# Mutating a nanobody against a Cytophagales plasmid stabilization protein

A phenylalanine stands out on one helix of this target, an aromatic ring with acidic residues a turn or so to either side. The target is a plasmid stabilization system protein from Cytophagales, and the binder is a 112-residue nanobody.

Target sequence: MQYHFEVKEEAADEISDAFTWYEGQKEGLGVEFVNLLEGYFNRITENPLLYPIGSGEERVAVLKRFPYKVVYGIEKETIVVYAVFHTSRNPEDLER

Starting nanobody: EVQLVESGGGLVQAGGSLRLSCVASGIISSRSIYAWYRQPPGNERDWVATINPQKVYYADSVKGRFTVSRDNAKNTLYLQMNSLEPEDTATYYCWDFKRLIWGQGTLVTVSS

Predicted structure:
Amino acid sequence: MQYHFEVKEEAADEISDAFTWYEGQKEGLGVEFVNLLEGYFNRITENPLLYPIGSGEERVAVLKRFPYKVVYGIEKETIVVYAVFHTSRNPEDLER
Amino acid sequence: EVQLVESGGGLVQAGGSLRLSCVASGIISSRSIYAWYRQPPGNERDWVATINPQKVYYADSVKGRFTVSRDNAKNTLYLQMNSLEPEDTATYYCWDFKRLIWGQGTLVTVSS
């Protein structure tokens, strides 16, 4: 079965904010972040069940090299990315 | 079903210019991140430029030569490439962070 892929507006805003923040730290660092993120999105599309369930039916992929995670789920035939946020800023799933 | 279509590539001599287009089957959102990447023959895909709601960011290798713009009425993202060099030879892709798809790409060949 082939899934459609969607990034919620909030998650898209989080990606844009992270990109901008990393570029403010060092030119090119935001590019590294979004390139790595693209790799995770590809892996999720290929194997939506690859990453563990974090809460409820939501799945969590923790990024290497950057302290961010991708929260996504599967709604019918669509993979939905709900959030992309900093792990130390995750009030719900940070260290349990 | 959903696709990004790049066009405008071709053969150009060094010092020349090309304008690439990226047309989405959906909407080019002013609130989303879009990017241009390129893949030189036999090499990894390289970042070229990224556009977000605030501004456009460029790789050092293309700053001052390449310009990204968008036309929301036409659902089109553009890459204006000036002062082309042989090392700009690559297949150029646009990327939409809301959709996990690459287009077919458009080949740019810069001859010396």

All structures and binding effects here are computed rather than measured, so they may be mistaken. Numbering runs sequentially along each chain and follows no antibody scheme. Each mutant is built on and compared with the best design so far, which I call the template. The first template is the starting nanobody, which has no reliable placement on the target.

## Y57H

According to the structural model, Y57H decreases binding. This CDR2 mutation trades tyrosine for a smaller, more polar ring. Neither version docks convincingly, so contacts cannot explain the decline.

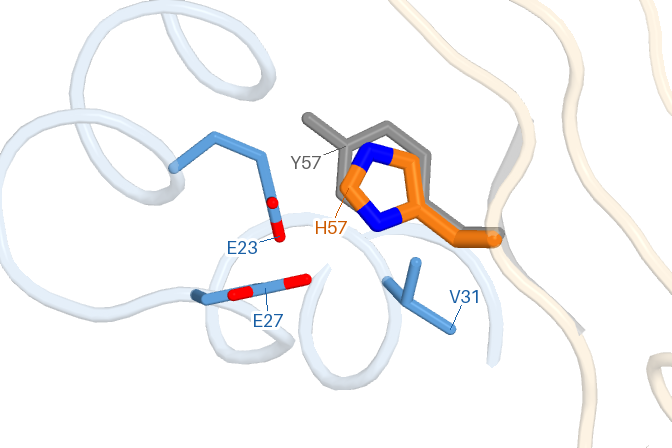
Y57H near target E23, E27 and V31, with the old binder laid onto the new pose, the old side chain gray, the new one orange and target residues blue. Only one of the repeated predictions is pictured each time, with dashes for its possible hydrogen bonds; some don't hold up in repeat predictions, and the text doesn't count them.

## L100W

If we introduce L100W, we see about the same predicted binding. The much larger side chain in CDR3 leaves the placement uncertain, and the template keeps its leucine.

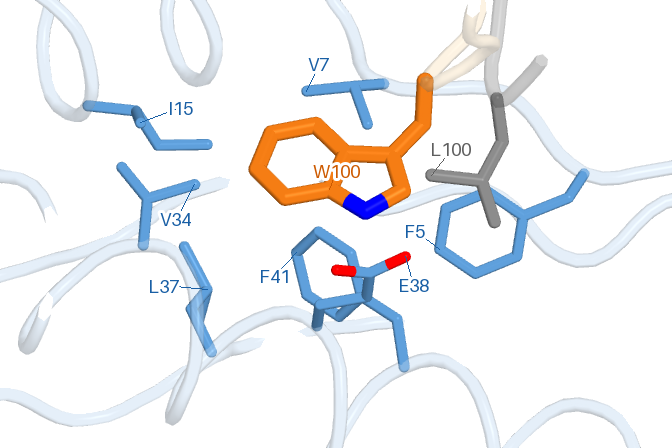
L100W near target F5, V34, E38 and F41, with the old binder overlaid on the new pose.

## K98R

K98R appears inconsequential for predicted binding. Arginine preserves the positive charge at this CDR3 position, and the nanobody still has no settled pose. The template is unchanged.

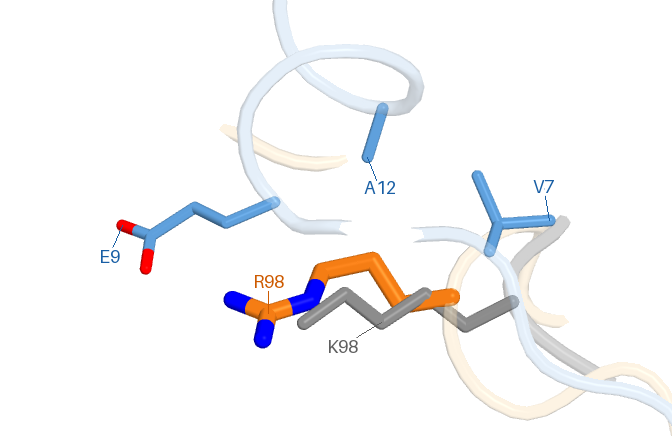
K98R beside target V7, E9 and A12.

## R31Y/I33F

Here's the takeaway for R31Y/I33F: predicted binding deteriorates. CDR1 gains two aromatic rings and loses a charge, but without a trustworthy pose I can't say which change matters.

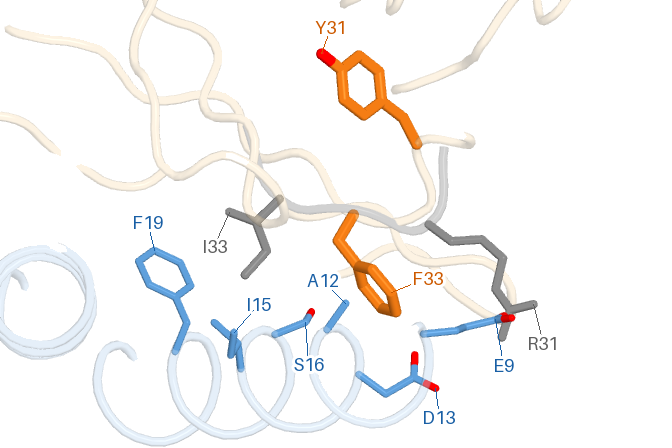
R31Y/I33F with target E9, D13, I15 and F19.

## R31Y/F97P

The affinity prediction for R31Y/F97P is a decline from the template. Proline removes a ring from CDR3 and restricts its backbone while CDR1 loses its arginine, but there are no dependable contacts to interpret.

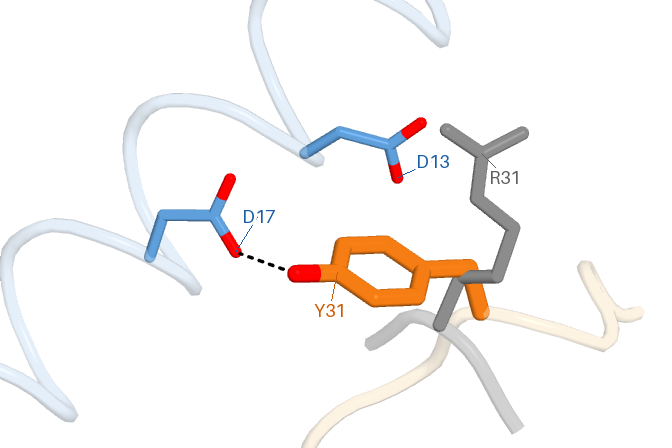
R31Y near target D13 and D17, with the old binder superimposed on the new pose.

## K98W

In the structural model, K98W decreases binding. Replacing the CDR3 lysine with the bulkiest aromatic leaves the docking unresolved, so the starting sequence remains the template.

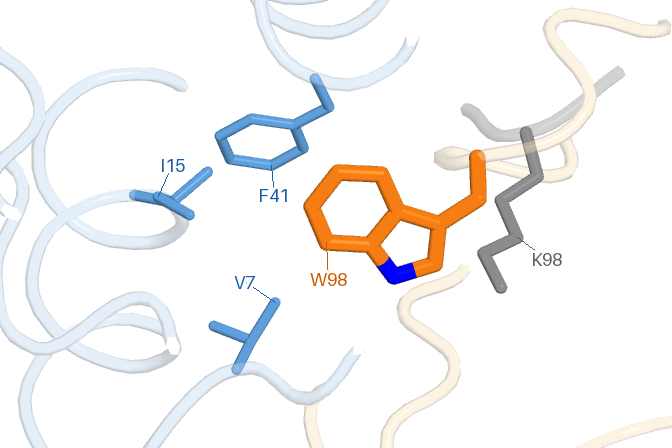
K98W near target V7, I15 and F41, with the old binder overlaid on the new pose.

## F97L/K98F

With F97L/K98F, we see far tighter predicted binding, and this mutant becomes the template. A defined pose emerges: in CDR3, L97 rests against the target's helical V34, E38 and F41, while F98 contacts target V7 on a strand and A12 and I15 on a helix.

That second patch is nonpolar, so it plausibly suits phenylalanine better than lysine or arginine. Since tryptophan did not help, size may matter too, or position 98 may need leucine next door. The credit belongs to the pair.

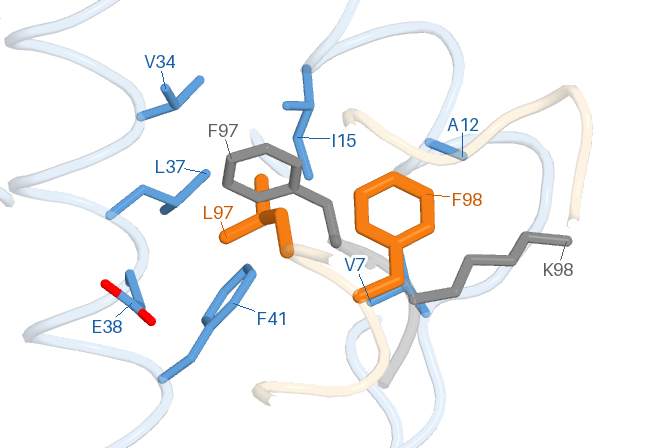
F97L/K98F among target V7, A12, I15, V34, E38 and F41.

## I33F

I33F appears beneficial to modelled binding and is carried forward. In CDR1, I33 only grazes target I15, S16, F19 and V34, whereas F33 packs against F19 and V34. The fuller hydrophobic contact seems to outweigh a lost hydrogen bond from binder N52 to target T20. This mutation fared poorly alongside R31Y on the starting sequence, so context matters.

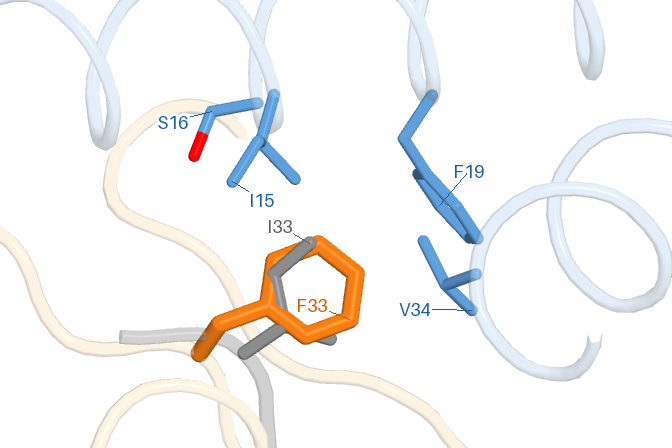
I33F with target I15, S16, F19 and V34.

## R31Y/Q54R

The takeaway for R31Y/Q54R is that predicted binding holds steady. Binder R31 lies against target E9 and A12 and forms salt bridges with E9 and D13; Y31 contacts just E9, through packing and a hydrogen bond. In CDR2, Q54 has no lasting contact, but R54 pairs with target D17. Binder F33 also reaches target I15. Gains and losses may cancel, and the template stays.

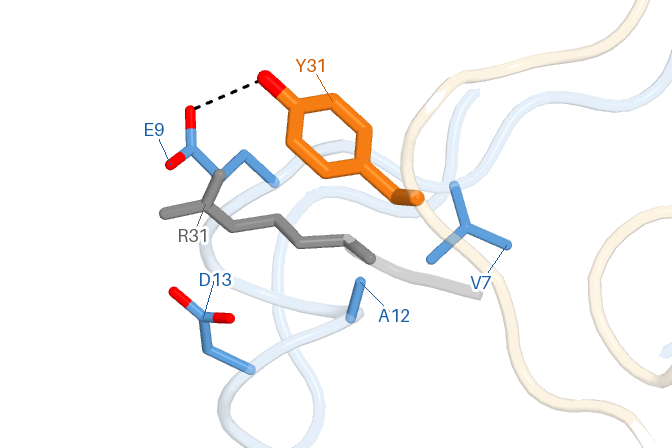
R31Y beside target V7, E9, A12 and D13.

## R31K/L100M

For R31K/L100M, computed affinity falls far below the template's. Binder K31 keeps the salt bridge to target D13 but loses the one to E9, along with the A12 contact. Binder L100 sits against target F5 and F41, and M100 keeps both and adds N42. Flexible methionine may fit these rings less well than leucine, though the two effects can't be separated.

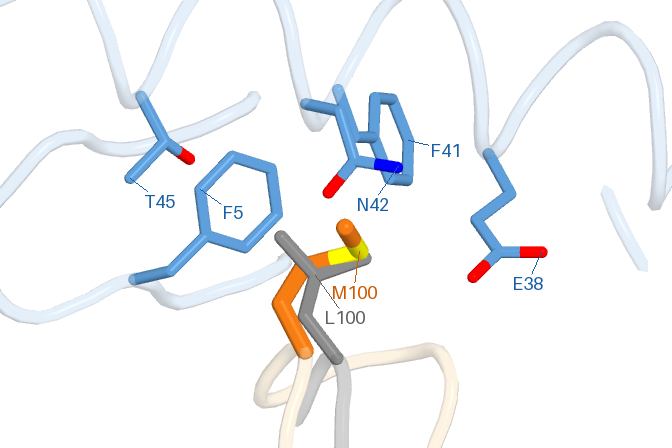
L100M with target F5, F41 and N42.

## R31Y/Y57V

According to the model, R31Y/Y57V decreases binding. Binder Y31 exchanges the arginine's salt bridges for a hydrogen bond to target E9. Binder Y57 lies against target F19 and E23 and hydrogen-bonds to T20; valine keeps the packing but has no hydroxyl for that bond. Elsewhere, binder F33 gains target I15, while framework W102 loses its hydrogen bond to target E38.

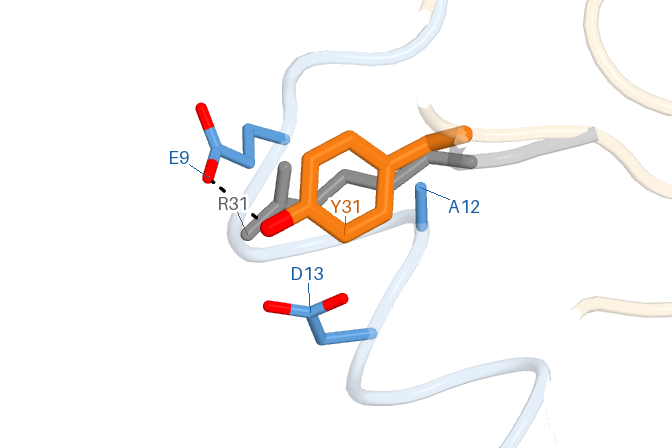
R31Y with target E9, A12 and D13.

## R31K/L100G

If we introduce R31K/L100G, we see much looser predicted binding. Binder K31 retains both salt bridges here, though not the arginine's packing. G100, lacking a side chain, loses target F41 and scarcely reaches F5. The pose shifts, rearranging contacts in other loops and the framework. Uncovering the target's aromatic pair is a likely cost, although lysine may contribute.

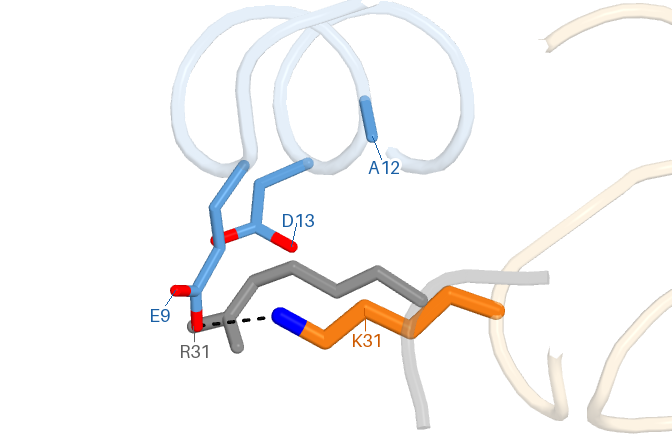
R31K near target E9, A12 and D13.

## Y57D/F98I

Y57D/F98I appears highly detrimental to predicted binding. The nanobody no longer docks reliably. In the template, Y57 meets target F19, T20 and E23, and F98 covers target V7, A12 and I15. Aspartate could be repelled by E23, and isoleucine could underfill the nonpolar patch, but both ideas rest on the old pose.

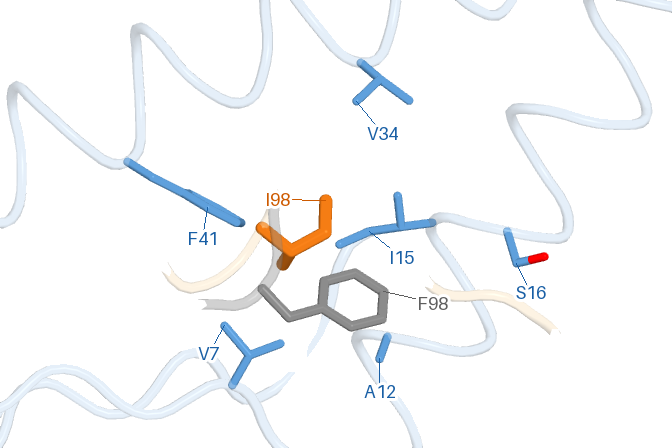
F98I among target V7, A12, I15 and F41.

## Y57V

Here's the takeaway for Y57V alone: modelled binding deteriorates. Valine still touches target F19 and E23 and adds V31, but the T20 hydrogen bond disappears. Binder F33 gains target I15 and S16, while binder W95 loses target V34 and W102 loses its bond to target E38. This mutation could therefore account for the decline of R31Y/Y57V, perhaps because the long ring helps seat the wider interface.

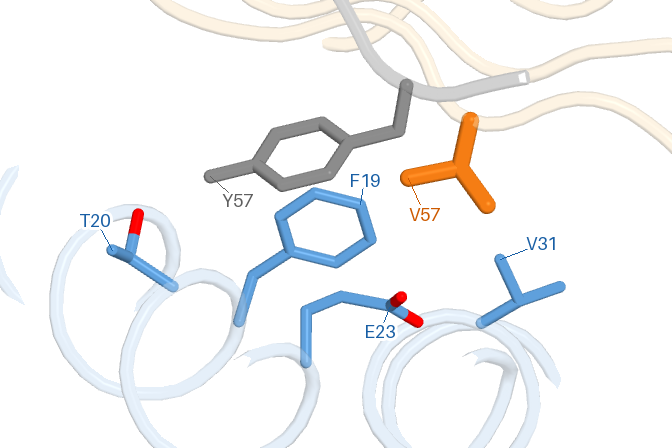
Y57V with target F19, T20, E23 and V31.

## R31Y/F33Y

The affinity prediction for R31Y/F33Y is a steep decline. Binder Y31 keeps only packing against target E9, with no salt bridges. Binder Y33 meets target F19 and V34 just as phenylalanine does, so its contacts don't explain the drop. Placing a hydroxyl against a nonpolar surface without a partner may be costly.

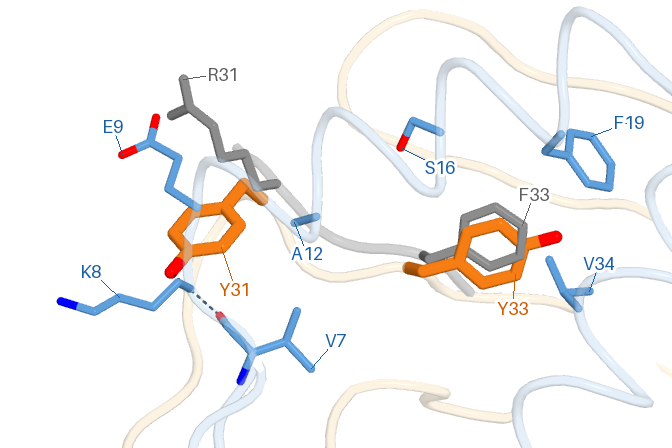
R31Y/F33Y near target E9, A12, F19 and V34.

## R31Y/P53R

According to the structural model, R31Y/P53R increases binding, and both mutations enter the template. Binder Y31 gives up the salt bridges but stays against target E9 and A12. In CDR2, P53 only brushes target S16, whereas R53 packs against it, forms salt bridges with D13 and D17, and hydrogen-bonds to the D13 backbone.

Neighboring binder N52 gains hydrogen bonds to target S16 and contact with F19, though binder Y57 loses its bond to T20. My reading is that R53 takes over the job of pairing with this acidic helix, but P53R is not tested alone.

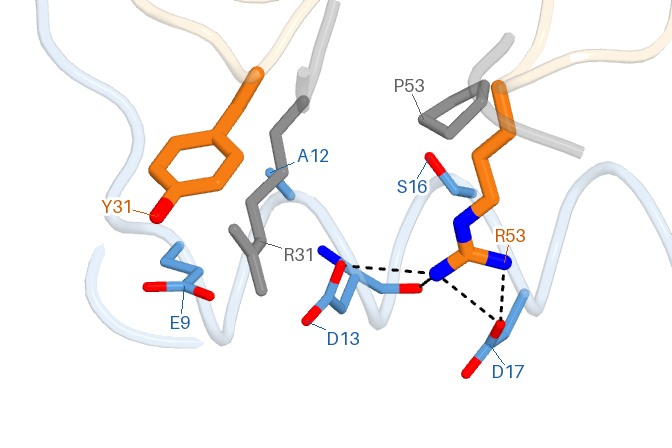
R31Y/P53R with target E9, A12, D13, S16 and D17.

## L97N/L100K

With L97N/L100K, we see far looser predicted binding, in a different pose. Binder N97 hardly reaches target V34 and loses E38 and F41. Binder K100 leaves target F5, F41 and N42 for V34, N35 and a salt bridge with E38. The new charge pair apparently cannot replace what the leucines bury.

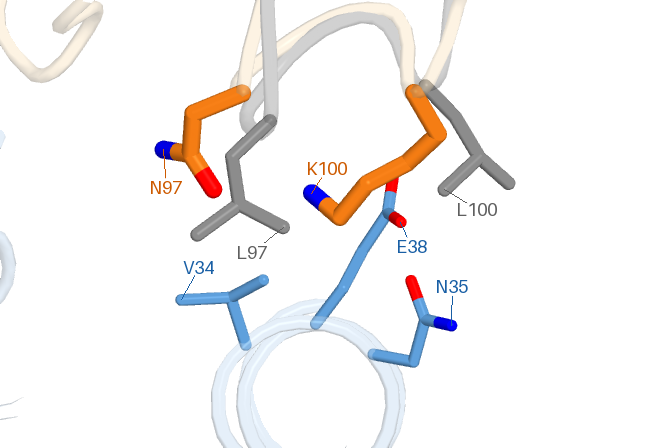
L97N/L100K near target V34, N35 and E38, with the old binder laid onto the new pose.

## F33Y/L100I

F33Y/L100I appears strongly detrimental to computed binding. Binder Y33 keeps target V34 but loses F19, and I100 keeps target F5 and F41 while swapping N42 for E38. Binder N52 also loses target F19 and its bonds to T20 and the S16 backbone, despite extra packing by binder R53 and Y57. The hydroxyl is again a suspect, as is isoleucine's different branching.

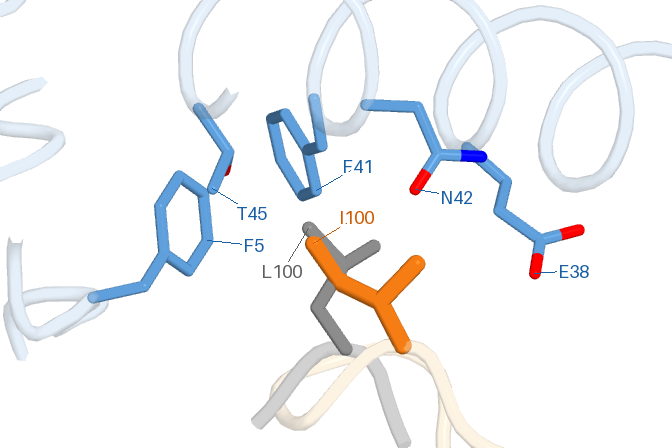
L100I with target F5, E38, F41 and N42.

## Y57L/L100F

The takeaway for Y57L/L100F is that predicted binding deteriorates sharply. Binder L57 retains target F19 and E23, and F100 retains target F5, F41 and N42 while adding E38, so local contacts explain little. In CDR2, however, N52 and R53 lose their hydrogen bonds to the target backbone, and R53 comes off target S16. The altered shapes may disturb how that loop sits.

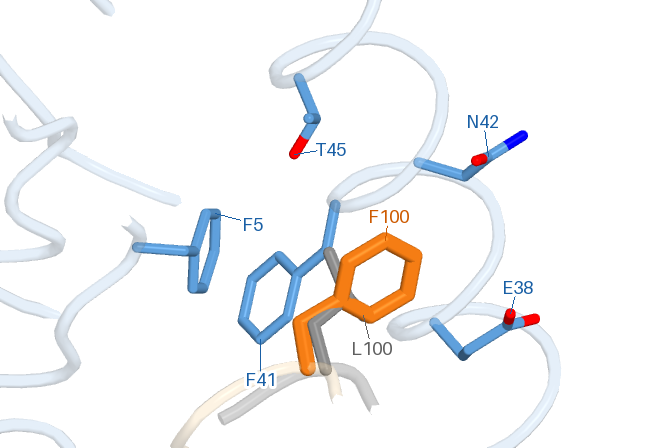
L100F with target F5, E38, F41 and N42.

## F97L/K98F, I33F and R31Y/P53R together

The best design carries R31Y/I33F/P53R/F97L/K98F. It is predicted to bind far better than the starting nanobody, with a confidently modelled interface.

Final sequence: EVQLVESGGGLVQAGGSLRLSCVASGIISSYSFYAWYRQPPGNERDWVATINRQKVYYADSVKGRFTVSRDNAKNTLYLQMNSLEPEDTATYYCWDLFRLIWGQGTLVTVSS

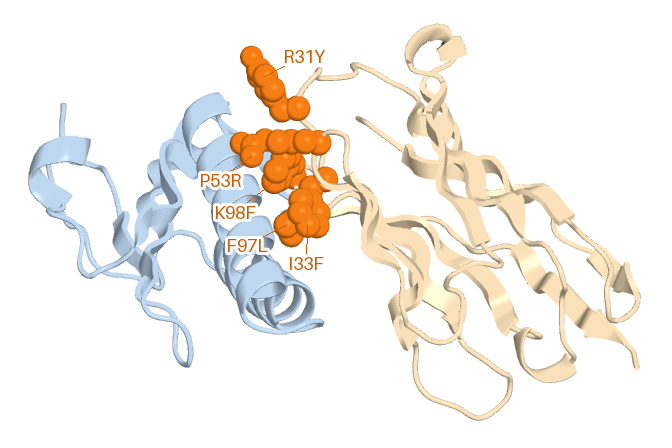
The whole final complex, with the target pale blue, the binder pale orange and side chains that differ from the start as orange spheres.

The predictions favor a hydrophobic core of closely fitted shapes. In CDR3, that means L97 against target V34, E38 and F41, F98 on target V7, A12 and I15, and L100 on target F5 and F41. CDR1 adds F33 against target F19 and V34.

Around that core, they favor polar partners for the target's helices. Binder R53, introduced with Y31, pairs with target D13 and D17, binder N52 bonds to target S16 and T20, and binder Y57 lays its ring against target F19 and E23. The unmutated binder W95 and W102 both hydrogen-bond to target E38.

The predictions argue against shrinking binder Y57. With the caveat that the evidence comes from paired mutations, they also disfavor tyrosine at 33, isoleucine at 98, and polar residues at 97 and 100. Once the pose is defined, every mutant that replaces L100 fares far worse, even with another hydrophobic residue, so be wary of swaps there that look conservative.